The target here is a LysR-family transcriptional regulator from Pseudomonadota, or perhaps one domain of it. The patch a binder has to cover is mostly greasy: Leu13, Leu16, Phe19, Val20 and Ala23 line helices, with Leu52 and Val53 nearby. Charged residues such as Arg17, Asp24, Lys26 and Glu56 sit among and around them. A binder therefore has to bury oily side chains snugly without stranding a charge or leaving polar groups unsatisfied.

Target sequence: MSHGPRPPINLDLDLLRTFVAVADVKTFAAAATRVQRTQSAVSQQMQRLELLVGKELFARKGRNKSR

The starting binder is a nanobody, a single antibody domain with three variable loops, CDR1 to CDR3. Residues are numbered sequentially along each chain shown.

Starting binder: QVQLQESGGGLVAAGGSLRLSCAASGNVSNIVFMGWYRQAPGKERELVASIIIGGLIAYADSVKGRFTISRDNAKNTVYLAMASLKPEDTAVYYCAAIQLPRGYSPLYLLAANLYWGQGTQVTVSS

In silico complex, binder last:
């Protein structure tokens, strides 16, 4: 059994394309146009990405919500 | 405020291997994504490999099993090990990085900073 960092999780590349588009154009509406999806689909993709990185992202920031 | 410098490109025969590096410098705090794009002549730039916070990795189907992305967090450097290279892998390879401001939720991408390198040429001869 290997020990160390958790194994890489293989993501759907479309999630990462949308993530980069949002970071580049700064609105979900403009990102949706760039990636040829609806704004609601882009929002769902970002929620999916959040869940996949969830404990790591929320552990870094989740405790701050109550402090 | 982040500078990205690619290296490791060159000419290689089909079936060969190359290892690309992308070093981030400047204010490198909170880089949450590093990835490789490529752009072949007459084609749009495409994402081929990426690694994000939490160790999540994604590859394009055309490179799965042949390319491996890795990251050295201490050096803020990402690598792309390319094996079994094909003529269709010929492209300029660009490094990209996304930085989130300190103390900011990663999901607030509207404050993200996206940076690009200048690119490194990979040419695979048949």
């Amino acid at each position: 059994m290997s020990h160390g960092p958790r194994p890489p999780i293989n993501l759907d590349l479309d999630l990462l394309r949308t993530f980069v588009a949002v970071a580049d154009v700064k609105t979900f509406a403009a990102a949706a146009t760039r990636v040829q999806r609806t704004q609601s689909a882009v929002s769902q993709q970002m929620q999916r990405l959040e869940l996949l990185v969830g404990k790591e992202l929320f552990a870094r920031k989740g405790r701050n919500k109550s402090r | 405020q982040v500078q990205l410098q690619e290296s490791g490109g060159g000419l290689v025969a089909a079936g060969g291997s190359l290892r690309l590096s992308c070093a981030a410098s400047g204010n490198v705090s909170n880089i949450v994504f590093m990835g490789w794009y490529r752009q072949a002549p007459g084609k749009e730039r495409e994402l081929v490999a990426s690694i994000i916070i939490g160790g999540l990795i994604a590859y394009a189907d055309s490179v799965k099993g042949r390319f491996t992305i890795s990251r050295d967090n201490a050096k803020n450097t990402v690598y792309l090990a390319m094996a079994s290279l094909k003529p269709e892998d010929t492209a300029v390879y660009y490094c990209a990085a996304i930085q989130l401001p300190r103390g900011y939720s990663p999901l607030y991408l509207l404050a993200a900073n996206l940076y690009w390198g200048q690119g490194t040429q990979v040419t695979v001869s048949s």

CDR1 rests Val32 and Phe33 on the target's Phe19. CDR2 brings Ile52, Ile53 and Leu56, while CDR3 brings Ile98, Leu109, Ala112 and Leu114. Everything that follows, structures and binding changes alike, is a computer prediction and not a laboratory measurement.

## Step 1: I98D/G103M

Ile98, in CDR3, packs against the target's Phe19, Val20 and Ala23. Gly103, in the same loop, only grazes Lys61. The mutations give the first an acid and the second a long, flexible side chain.

Relative to the starting design, the pair is predicted to strongly disfavor complex formation, so neither mutation is kept. The model finds no pose it can trust, so there are no new contacts to read. A likely reason is that a negative charge at 98 would be costly to bury among hydrophobic residues.

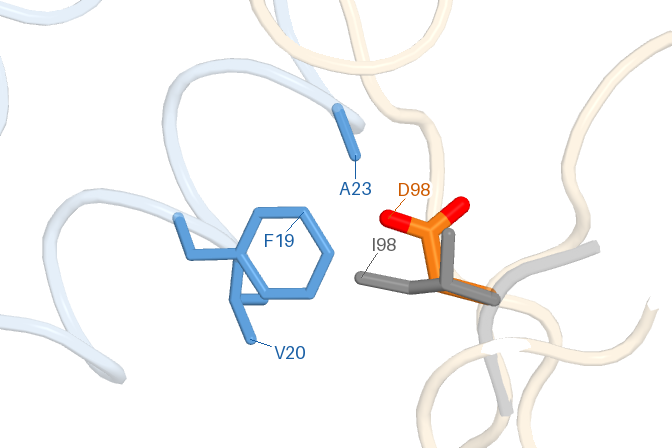
I98D, with the old side chain gray, the new one orange and the target's Phe19, Val20 and Ala23 blue, laid onto the earlier design's pose. Each close-up shows one of several predicted models, with close polar atoms joined by dashes; some don't hold up in repeat predictions, and the text doesn't count them.

## Step 2: I52F/L56T/L107Y

Two of these mutations are in CDR2: Ile52 packs on the target's Leu16 and Val53, and Leu56 on its Leu11 and Leu52. Leu107, in CDR3, lightly touches Glu50.

The expected verdict for binding is impairment, and the starting design stands. The binder shifts. Phe52 now lies on the target's Leu52 and Glu56, and Thr56 gains a hydrogen bond to Glu56, but Phe33 loses Val20 and Ala112 loses Ala23. The new polar contact probably doesn't repay the lost greasy ones.

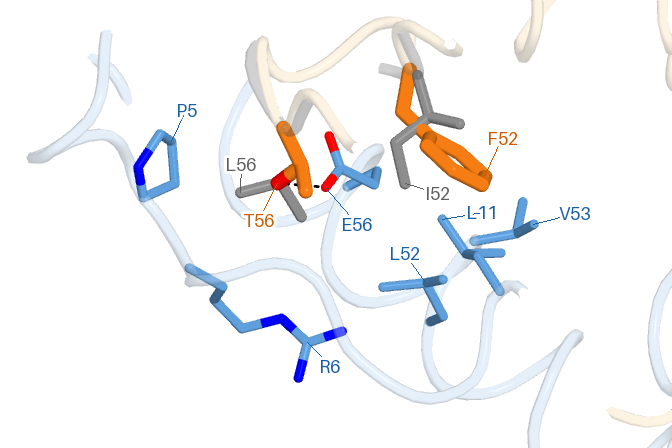
I52F and L56T, with the old binder laid onto the new pose, near the target's Leu11, Leu52, Val53 and Glu56.

## Step 3: G54L/G103S/L110F

Gly54, in CDR2, makes a backbone hydrogen bond to the target's Arg6. In CDR3, Gly103 brushes Lys61 and Leu110 sits lightly beside Lys26 and Thr27.

For the target, this trio is computed to be unfavorable, so it is dropped. Leu54 packs on Val53, but the Arg6 bond is gone and Ser103 touches nothing steadily. Phe110 stays only lightly placed by Lys26. As the pose moves, Leu109 trades Phe19 for Phe58 and Ile53 loses Leu57. The likely cost is this loss of existing contacts.

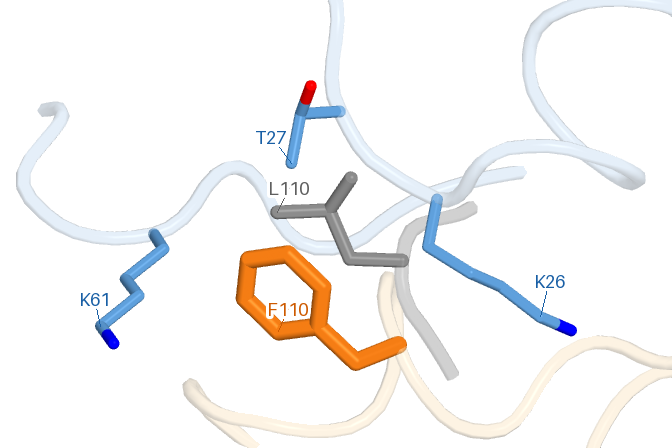
L110F beside the target's Lys26, Thr27 and Lys61.

## Step 4: I53K/I57T

Both positions are in CDR2. Ile53 packs on the target's Glu56, Leu57 and Arg60, while Ile57 skims Ile9, Asn10 and Leu11. One mutation adds a positive charge; the other swaps an oily side chain for a smaller, polar one.

The way I see it, the prediction makes this a loss for binding, and the best design so far is unchanged. Lys53 keeps only Leu57, and Thr57 still makes just light contact. Ile52 does gain Leu11. Placing a lysine near Arg60 may be part of the problem, since like charges repel.

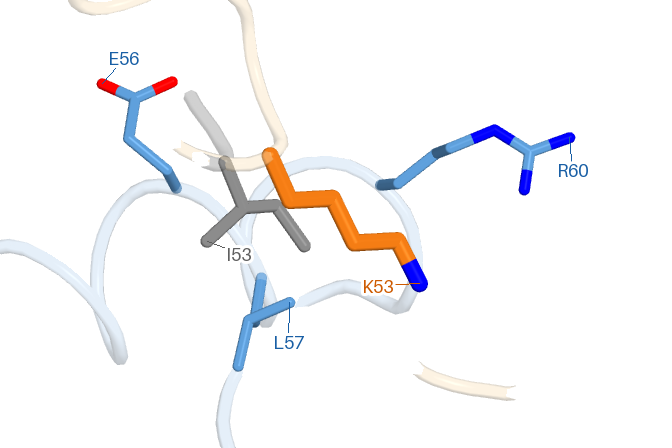
I53K near the target's Glu56, Leu57 and Arg60.

## Step 5: I52G/L56I/L109W

Ile52 and Leu56 are the CDR2 residues that cover Leu16, Val53, Leu11 and Leu52. Leu109, in CDR3, packs on Phe19 and Met46. Here 52 loses its side chain, 56 changes the shape of its own, and 109 becomes much larger.

The binder is likely far looser than the best design so far, by prediction, and all three mutations are discarded. No dependable pose emerges. Glycine has no side chain to fill the space isoleucine occupied, which may contribute, though the three effects can't be separated.

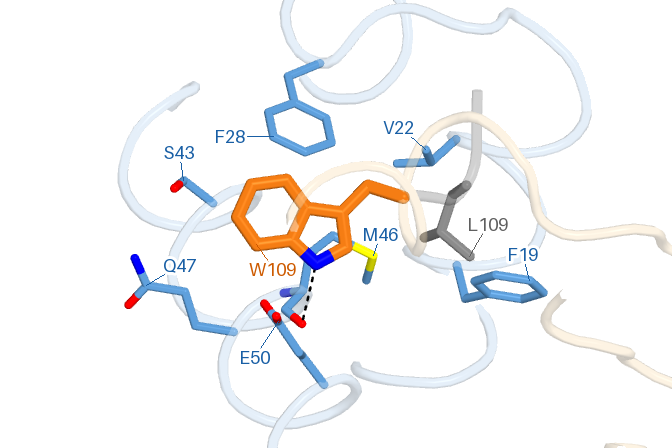
L109W among target residues that include Phe19, Val22, Phe28 and Met46.

## Step 6: I52V/A58Q/P106V

Ile52 returns, this time trimmed slightly to valine. Ala58, also in CDR2, packs on the target's Leu11, and Pro106, in CDR3, has no steady contact.

The combination is predicted to weaken affinity for the target severely, and none of it is carried forward. Again the model offers no reliable pose. One plausible factor is Gln58, which would put a larger, polar side chain against oily Leu11.

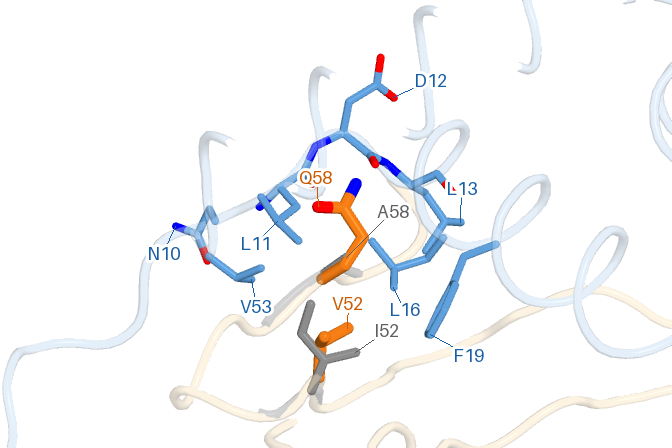
A58Q and I52V, laid onto the earlier design's pose, with target residues including Leu11, Leu16, Phe19 and Val53.

## Step 7: S50Y/G103Y

Ser50, in CDR2, just reaches the target's Leu13 and Leu16. Gly103 is the CDR3 glycine that grazes Lys61. Both become tyrosine.

Relative to the best design so far, the double mutant seems to disfavor the complex in the model, and it isn't kept. Tyr50 does pack on Leu13 and Leu16, as its size allows. Yet Tyr103 finds no steady partner, and Ala112 loses Ala23. These contacts don't fully explain the result; more contact at one position simply isn't enough.

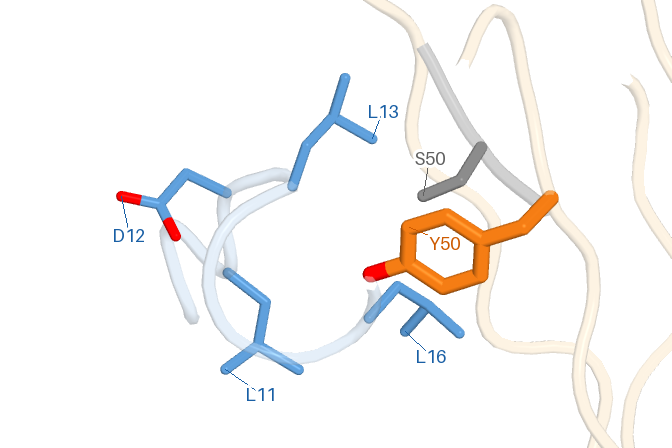
S50Y near the target's Leu11, Asp12, Leu13 and Leu16.

## Step 8: I57T/Y104G/L109G

Ile57 lightly touches Ile9, Asn10 and Leu11. In CDR3, Tyr104 grazes Lys61, and Leu109 packs on Phe19 and Met46. All three side chains shrink.

With these introduced, the expected verdict is impairment, and the best design so far holds. There is no trustworthy pose to inspect. Removing Leu109's side chain would expose greasy surface it had covered, a reasonable guess at part of the cost.

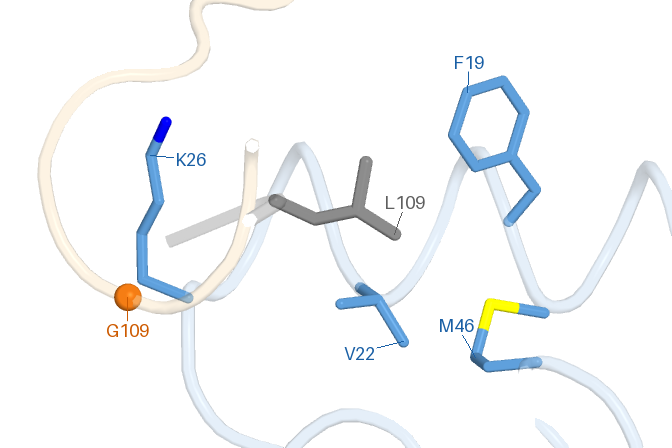
L109G, laid onto the earlier design's pose, near the target's Phe19, Val22, Lys26 and Met46.

## Step 9: I57M/A112D

Ile57 is tried as methionine. Ala112, in CDR3, packs on Ala23 and makes a backbone hydrogen bond to Lys26; it becomes aspartate.

Against the target, the pair is predicted to be highly unfavorable, and it goes no further. The model can't place the binder with confidence. Asp112 would bring a charge close to hydrophobic Ala23, which may outweigh any attraction to nearby Lys26.

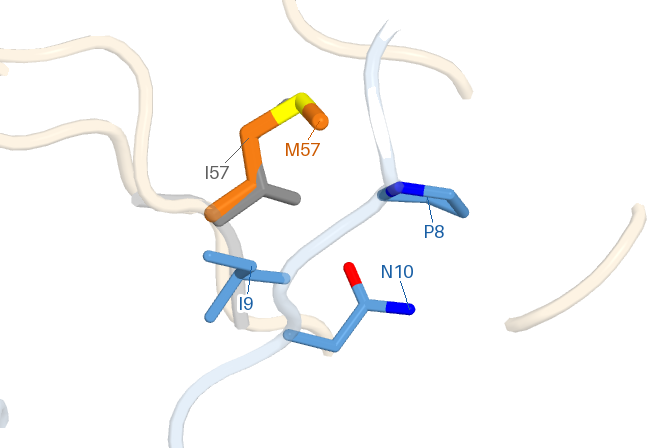
I57M near the target's Pro8, Ile9 and Asn10.

## Step 10: L56T/L114I

Leu56 packs on the target's Leu11 and Leu52, and Leu114, at the end of CDR3, on Val20 and Asp24. One mutation brings in a polar group; the other only rearranges an oily side chain.

As I read the prediction, this is a non-event for binding: about on par, with no reason to replace the best design so far. Thr56 touches Ile9 and Leu52 only lightly. Ile114 keeps its partners and adds Ala23, while Val32 and Leu107 reach Val53 and Ile52 reaches Leu52. Ala112 loses Ala23. Gains and losses plausibly cancel.

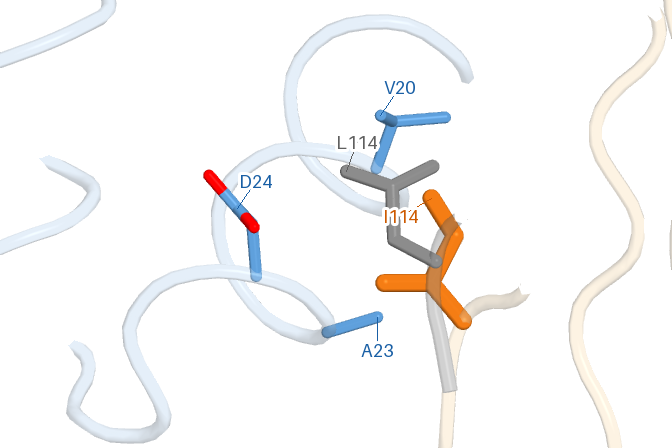
L114I against the target's Val20, Ala23 and Asp24.

## Step 11: I52V/G54S/N113Q

Ile52 packs on Leu16 and Val53, Gly54 makes its backbone bond to Arg6, and Asn113, in CDR3, sits lightly by Lys26. The first mutation shortens a side chain, the second adds a small polar one, and the third lengthens one.

The modelled binder is likely looser than the best design so far, so the mutations are set aside. Val52 keeps Val53 but no longer reaches Leu16, as its smaller size might suggest. Ser54 only brushes Val53, without the Arg6 bond, and Gln113 changes little.

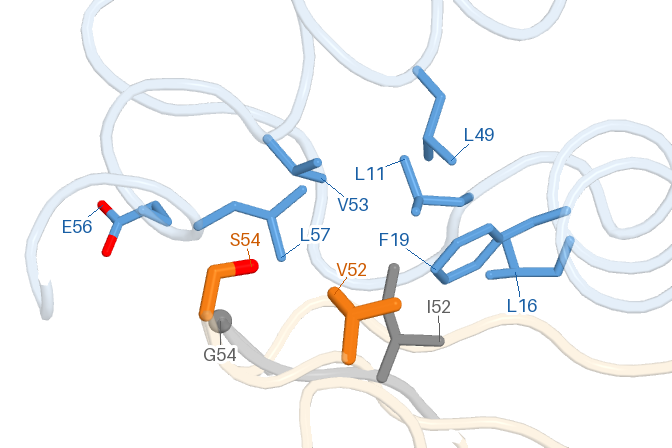
I52V and G54S near target residues including Leu16, Val53, Glu56 and Leu57.

## Step 12: G54N/S105P

Gly54 changes again, now to asparagine, a larger polar residue. Ser105, in CDR3, has no steady contact with the target and becomes proline.

The pair is predicted to improve affinity for the target, and both mutations are carried forward. Asn54 gives up the backbone bond to Arg6 and packs on Glu56, a neighbor that suits a polar side chain. Val32 gains Val53 and Ile52 gains Leu11, though Ala112 loses Ala23. Pro105 still touches nothing steadily, so its share of the gain is unknown.

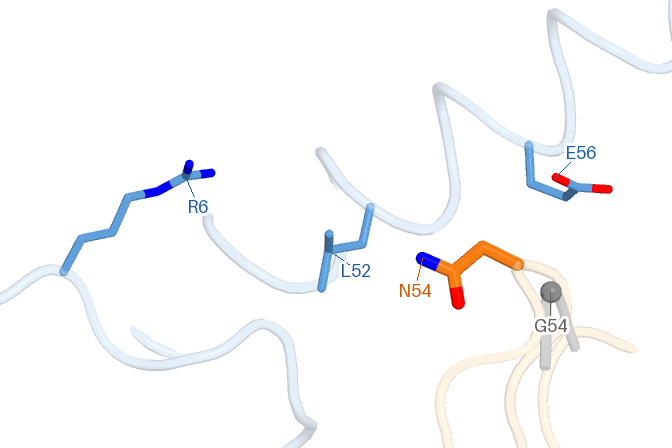
G54N near the target's Arg6, Leu52 and Glu56.

## Step 13: N30S/Y59W/L114H

Asn30, in CDR1, grazes the target's Leu57, and Tyr59, in CDR2, grazes Leu13. Leu114 now packs on Val20, Ala23 and Asp24. It becomes histidine, which is polar and aromatic.

Relative to the best design so far, the triple mutant seems, in the model, to disfavor the complex strongly, and it isn't retained. No pose is reliable enough to read. Swapping greasy Leu114 for a polar ring beside Val20 and Ala23 is a likely contributor.

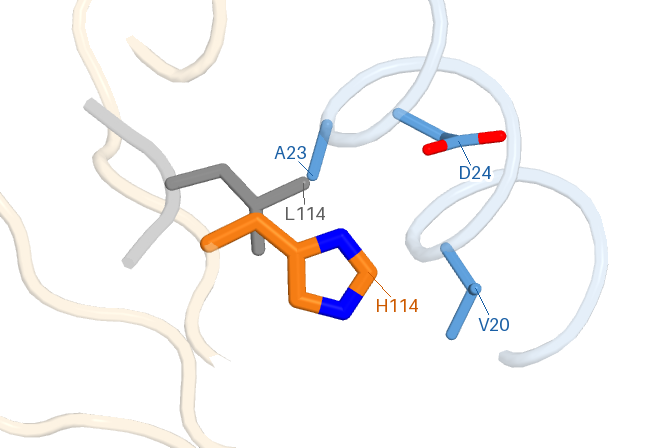
L114H near the target's Val20, Ala23 and Asp24.

## Step 14: N30T/I98W/L107F

Asn30 still sits lightly by Leu57, and Ile98 still packs on Phe19, Val20 and Ala23. Leu107 now packs on the target's Glu50 and Gly54. Positions 98 and 107 both receive bulky aromatic rings.

If these are introduced, the predicted verdict is severe impairment, and they are left out. The model again settles on no clear pose. Tryptophan is much larger than isoleucine and may not fit the space at 98, but with three mutations made together, that can't be proved.

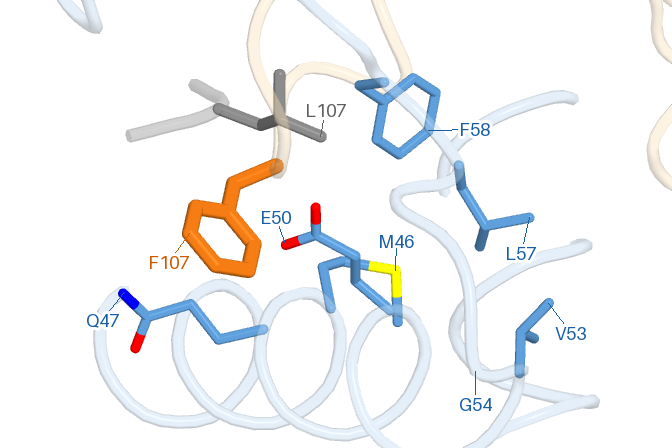
L107F near target residues including Met46, Glu50, Val53 and Phe58.

## Step 15: I52L/Y108G/A112L

Ile52 packs on the target's Leu11 and Leu16. In CDR3, Tyr108 grazes Glu50, and Ala112 has only its backbone bond to Lys26. The mutations reshape one oily side chain, remove a large ring and enlarge a small residue.

For the target, the set is computed to be favorable, and all three mutations are carried forward. Leu112 keeps the Lys26 bond and packs on Phe19, Val22, Ala23 and Phe58, a good match of greasy with greasy. The binder's Leu52 keeps Leu16, and Gly108 only grazes Lys61. The pose shifts: Asn54 now hydrogen-bonds to the backbone of the target's Leu52, and Val32 and Leu100 pack on Lys55, while Ile53 loses Val53 and Glu56. The larger surface at 112 probably helps, but the gain belongs to the trio.

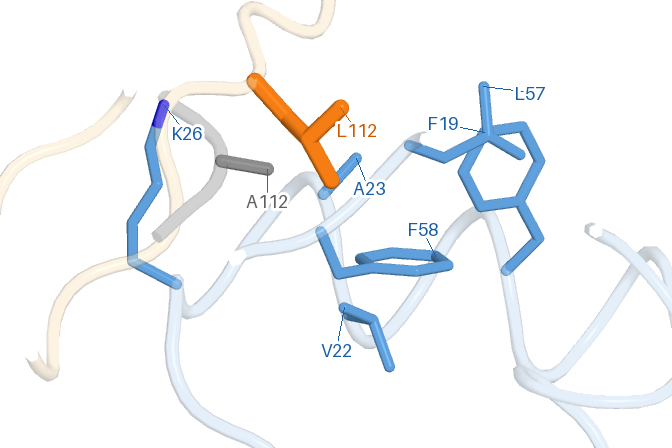
A112L among the target's Phe19, Val22, Ala23, Lys26, Leu57 and Phe58.

## Step 16: L109G/L110E

Leu109 now only skims Lys26 and Ala59. Its neighbor Leu110 has become well buried, packing on Lys26, Thr27, Phe28 and Phe58 and sharing a backbone hydrogen bond with Lys26.

The way I see it, the model calls this a loss for binding, and both leucines stay. Gly109 has no steady contact, and Glu110 keeps only Phe58, without the backbone bond. Leu47 also loses Arg17, and Leu100 loses Lys55. An acid is probably a poor substitute for leucine against Phe28 and Phe58.

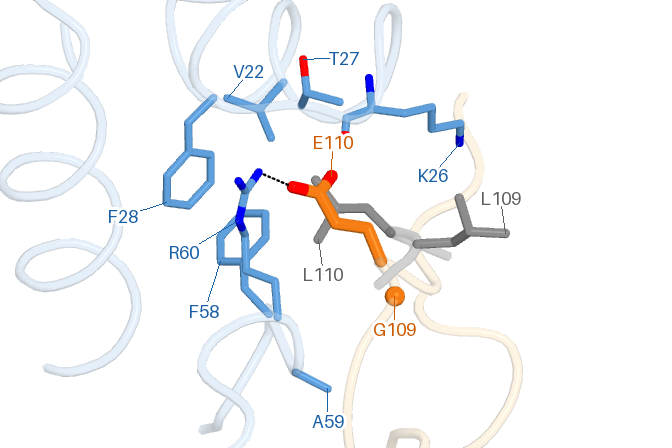
L110E and L109G near target residues including Lys26, Thr27, Phe28 and Phe58.

## Step 17: N54S/L56I

Asn54 makes its side-chain hydrogen bond to the backbone of the target's Leu52, and Leu56 packs on Pro8 and Leu52. Both replacements are modest: a shorter polar residue and a differently branched oily one.

The prediction is a binder far looser than the best design so far, so Asn54 and Leu56 remain. Ser54 keeps the hydrogen bond and adds Val53, but Ile56 loses Pro8. Elsewhere, Val32 and Leu100 lose Lys55, and Leu110 loses its backbone bond. Those losses fit the direction, but they don't clearly explain its size.

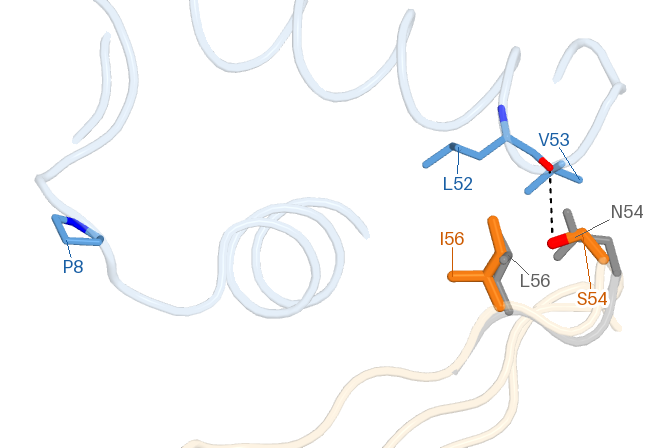
L56I and N54S near the target's Pro8, Leu52 and Val53.

## Step 18: F33Y/I98L/L110Y

Phe33, in CDR1, packs on Phe19 and Val20, and Ile98 on those two plus Ala23. Leu110 covers Lys26, Thr27, Phe28 and Phe58. Two mutations bring in tyrosine, with its polar hydroxyl group, and the third keeps the same size with different branching.

Together they are predicted to weaken affinity for the target greatly, and none is adopted. With no dependable pose, the contacts can't say why. Adding polar hydroxyls at greasy positions is one possible cause.

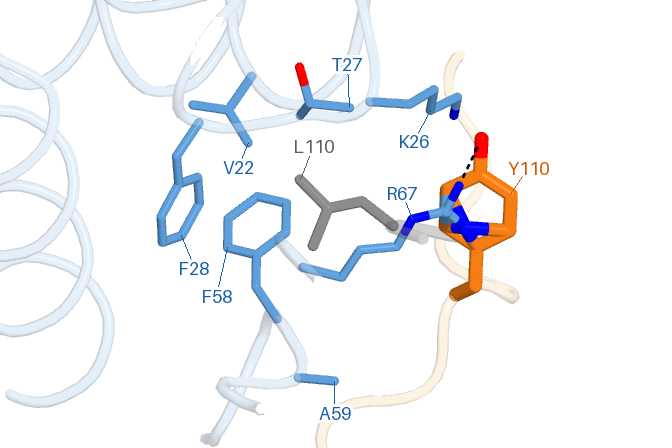
L110Y near target residues including Val22, Lys26, Phe28 and Phe58.

## The design that comes out ahead

The overall best is the design from step 15, which carries I52L, G54N, S105P, Y108G and A112L. It is predicted to bind far better than the starting binder, with a confident modelled interface.

Best design: QVQLQESGGGLVAAGGSLRLSCAASGNVSNIVFMGWYRQAPGKERELVASILINGLIAYADSVKGRFTISRDNAKNTVYLAMASLKPEDTAVYYCAAIQLPRGYPPLGLLALNLYWGQGTQVTVSS

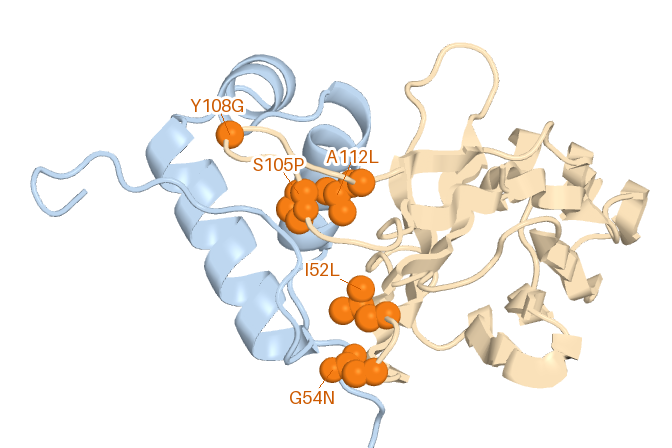
The whole final complex, with the target pale blue, the binder pale orange and the side chains that differ from the start shown as orange spheres.

## What this target wants from a binder

The predictions favor a greasy core built from CDR1 and CDR3. Phe33 and Ile98 cover Phe19 and Val20, and Leu114 covers Val20 and Ala23. At 98, aspartate, tryptophan and even leucine all appear in much weaker combinations, so isoleucine is the safest choice. At 114, isoleucine looks tolerable, while histidine appears only in a poor combination.

Position 112 favors a large oily side chain: leucine reaches Phe19, Val22, Ala23 and Phe58, whereas aspartate sits in a failed pair. Leucine also looks best at 110, where phenylalanine, glutamate and tyrosine all come with losses.

In CDR2, position 52 favors leucine, after phenylalanine, glycine and valine all fared worse in company. Position 54 favors asparagine, which can bond to the backbone of the target's Leu52; leucine and serine did less well. Leucine is a sound default at 56, though threonine was neutral in one pairing.

What to avoid is charge or extra polarity against the greasy helices, and bulk added without regard to the contacts it may displace. Most mutations were tested together, so these are leanings from predictions, and single changes would be needed to separate their effects.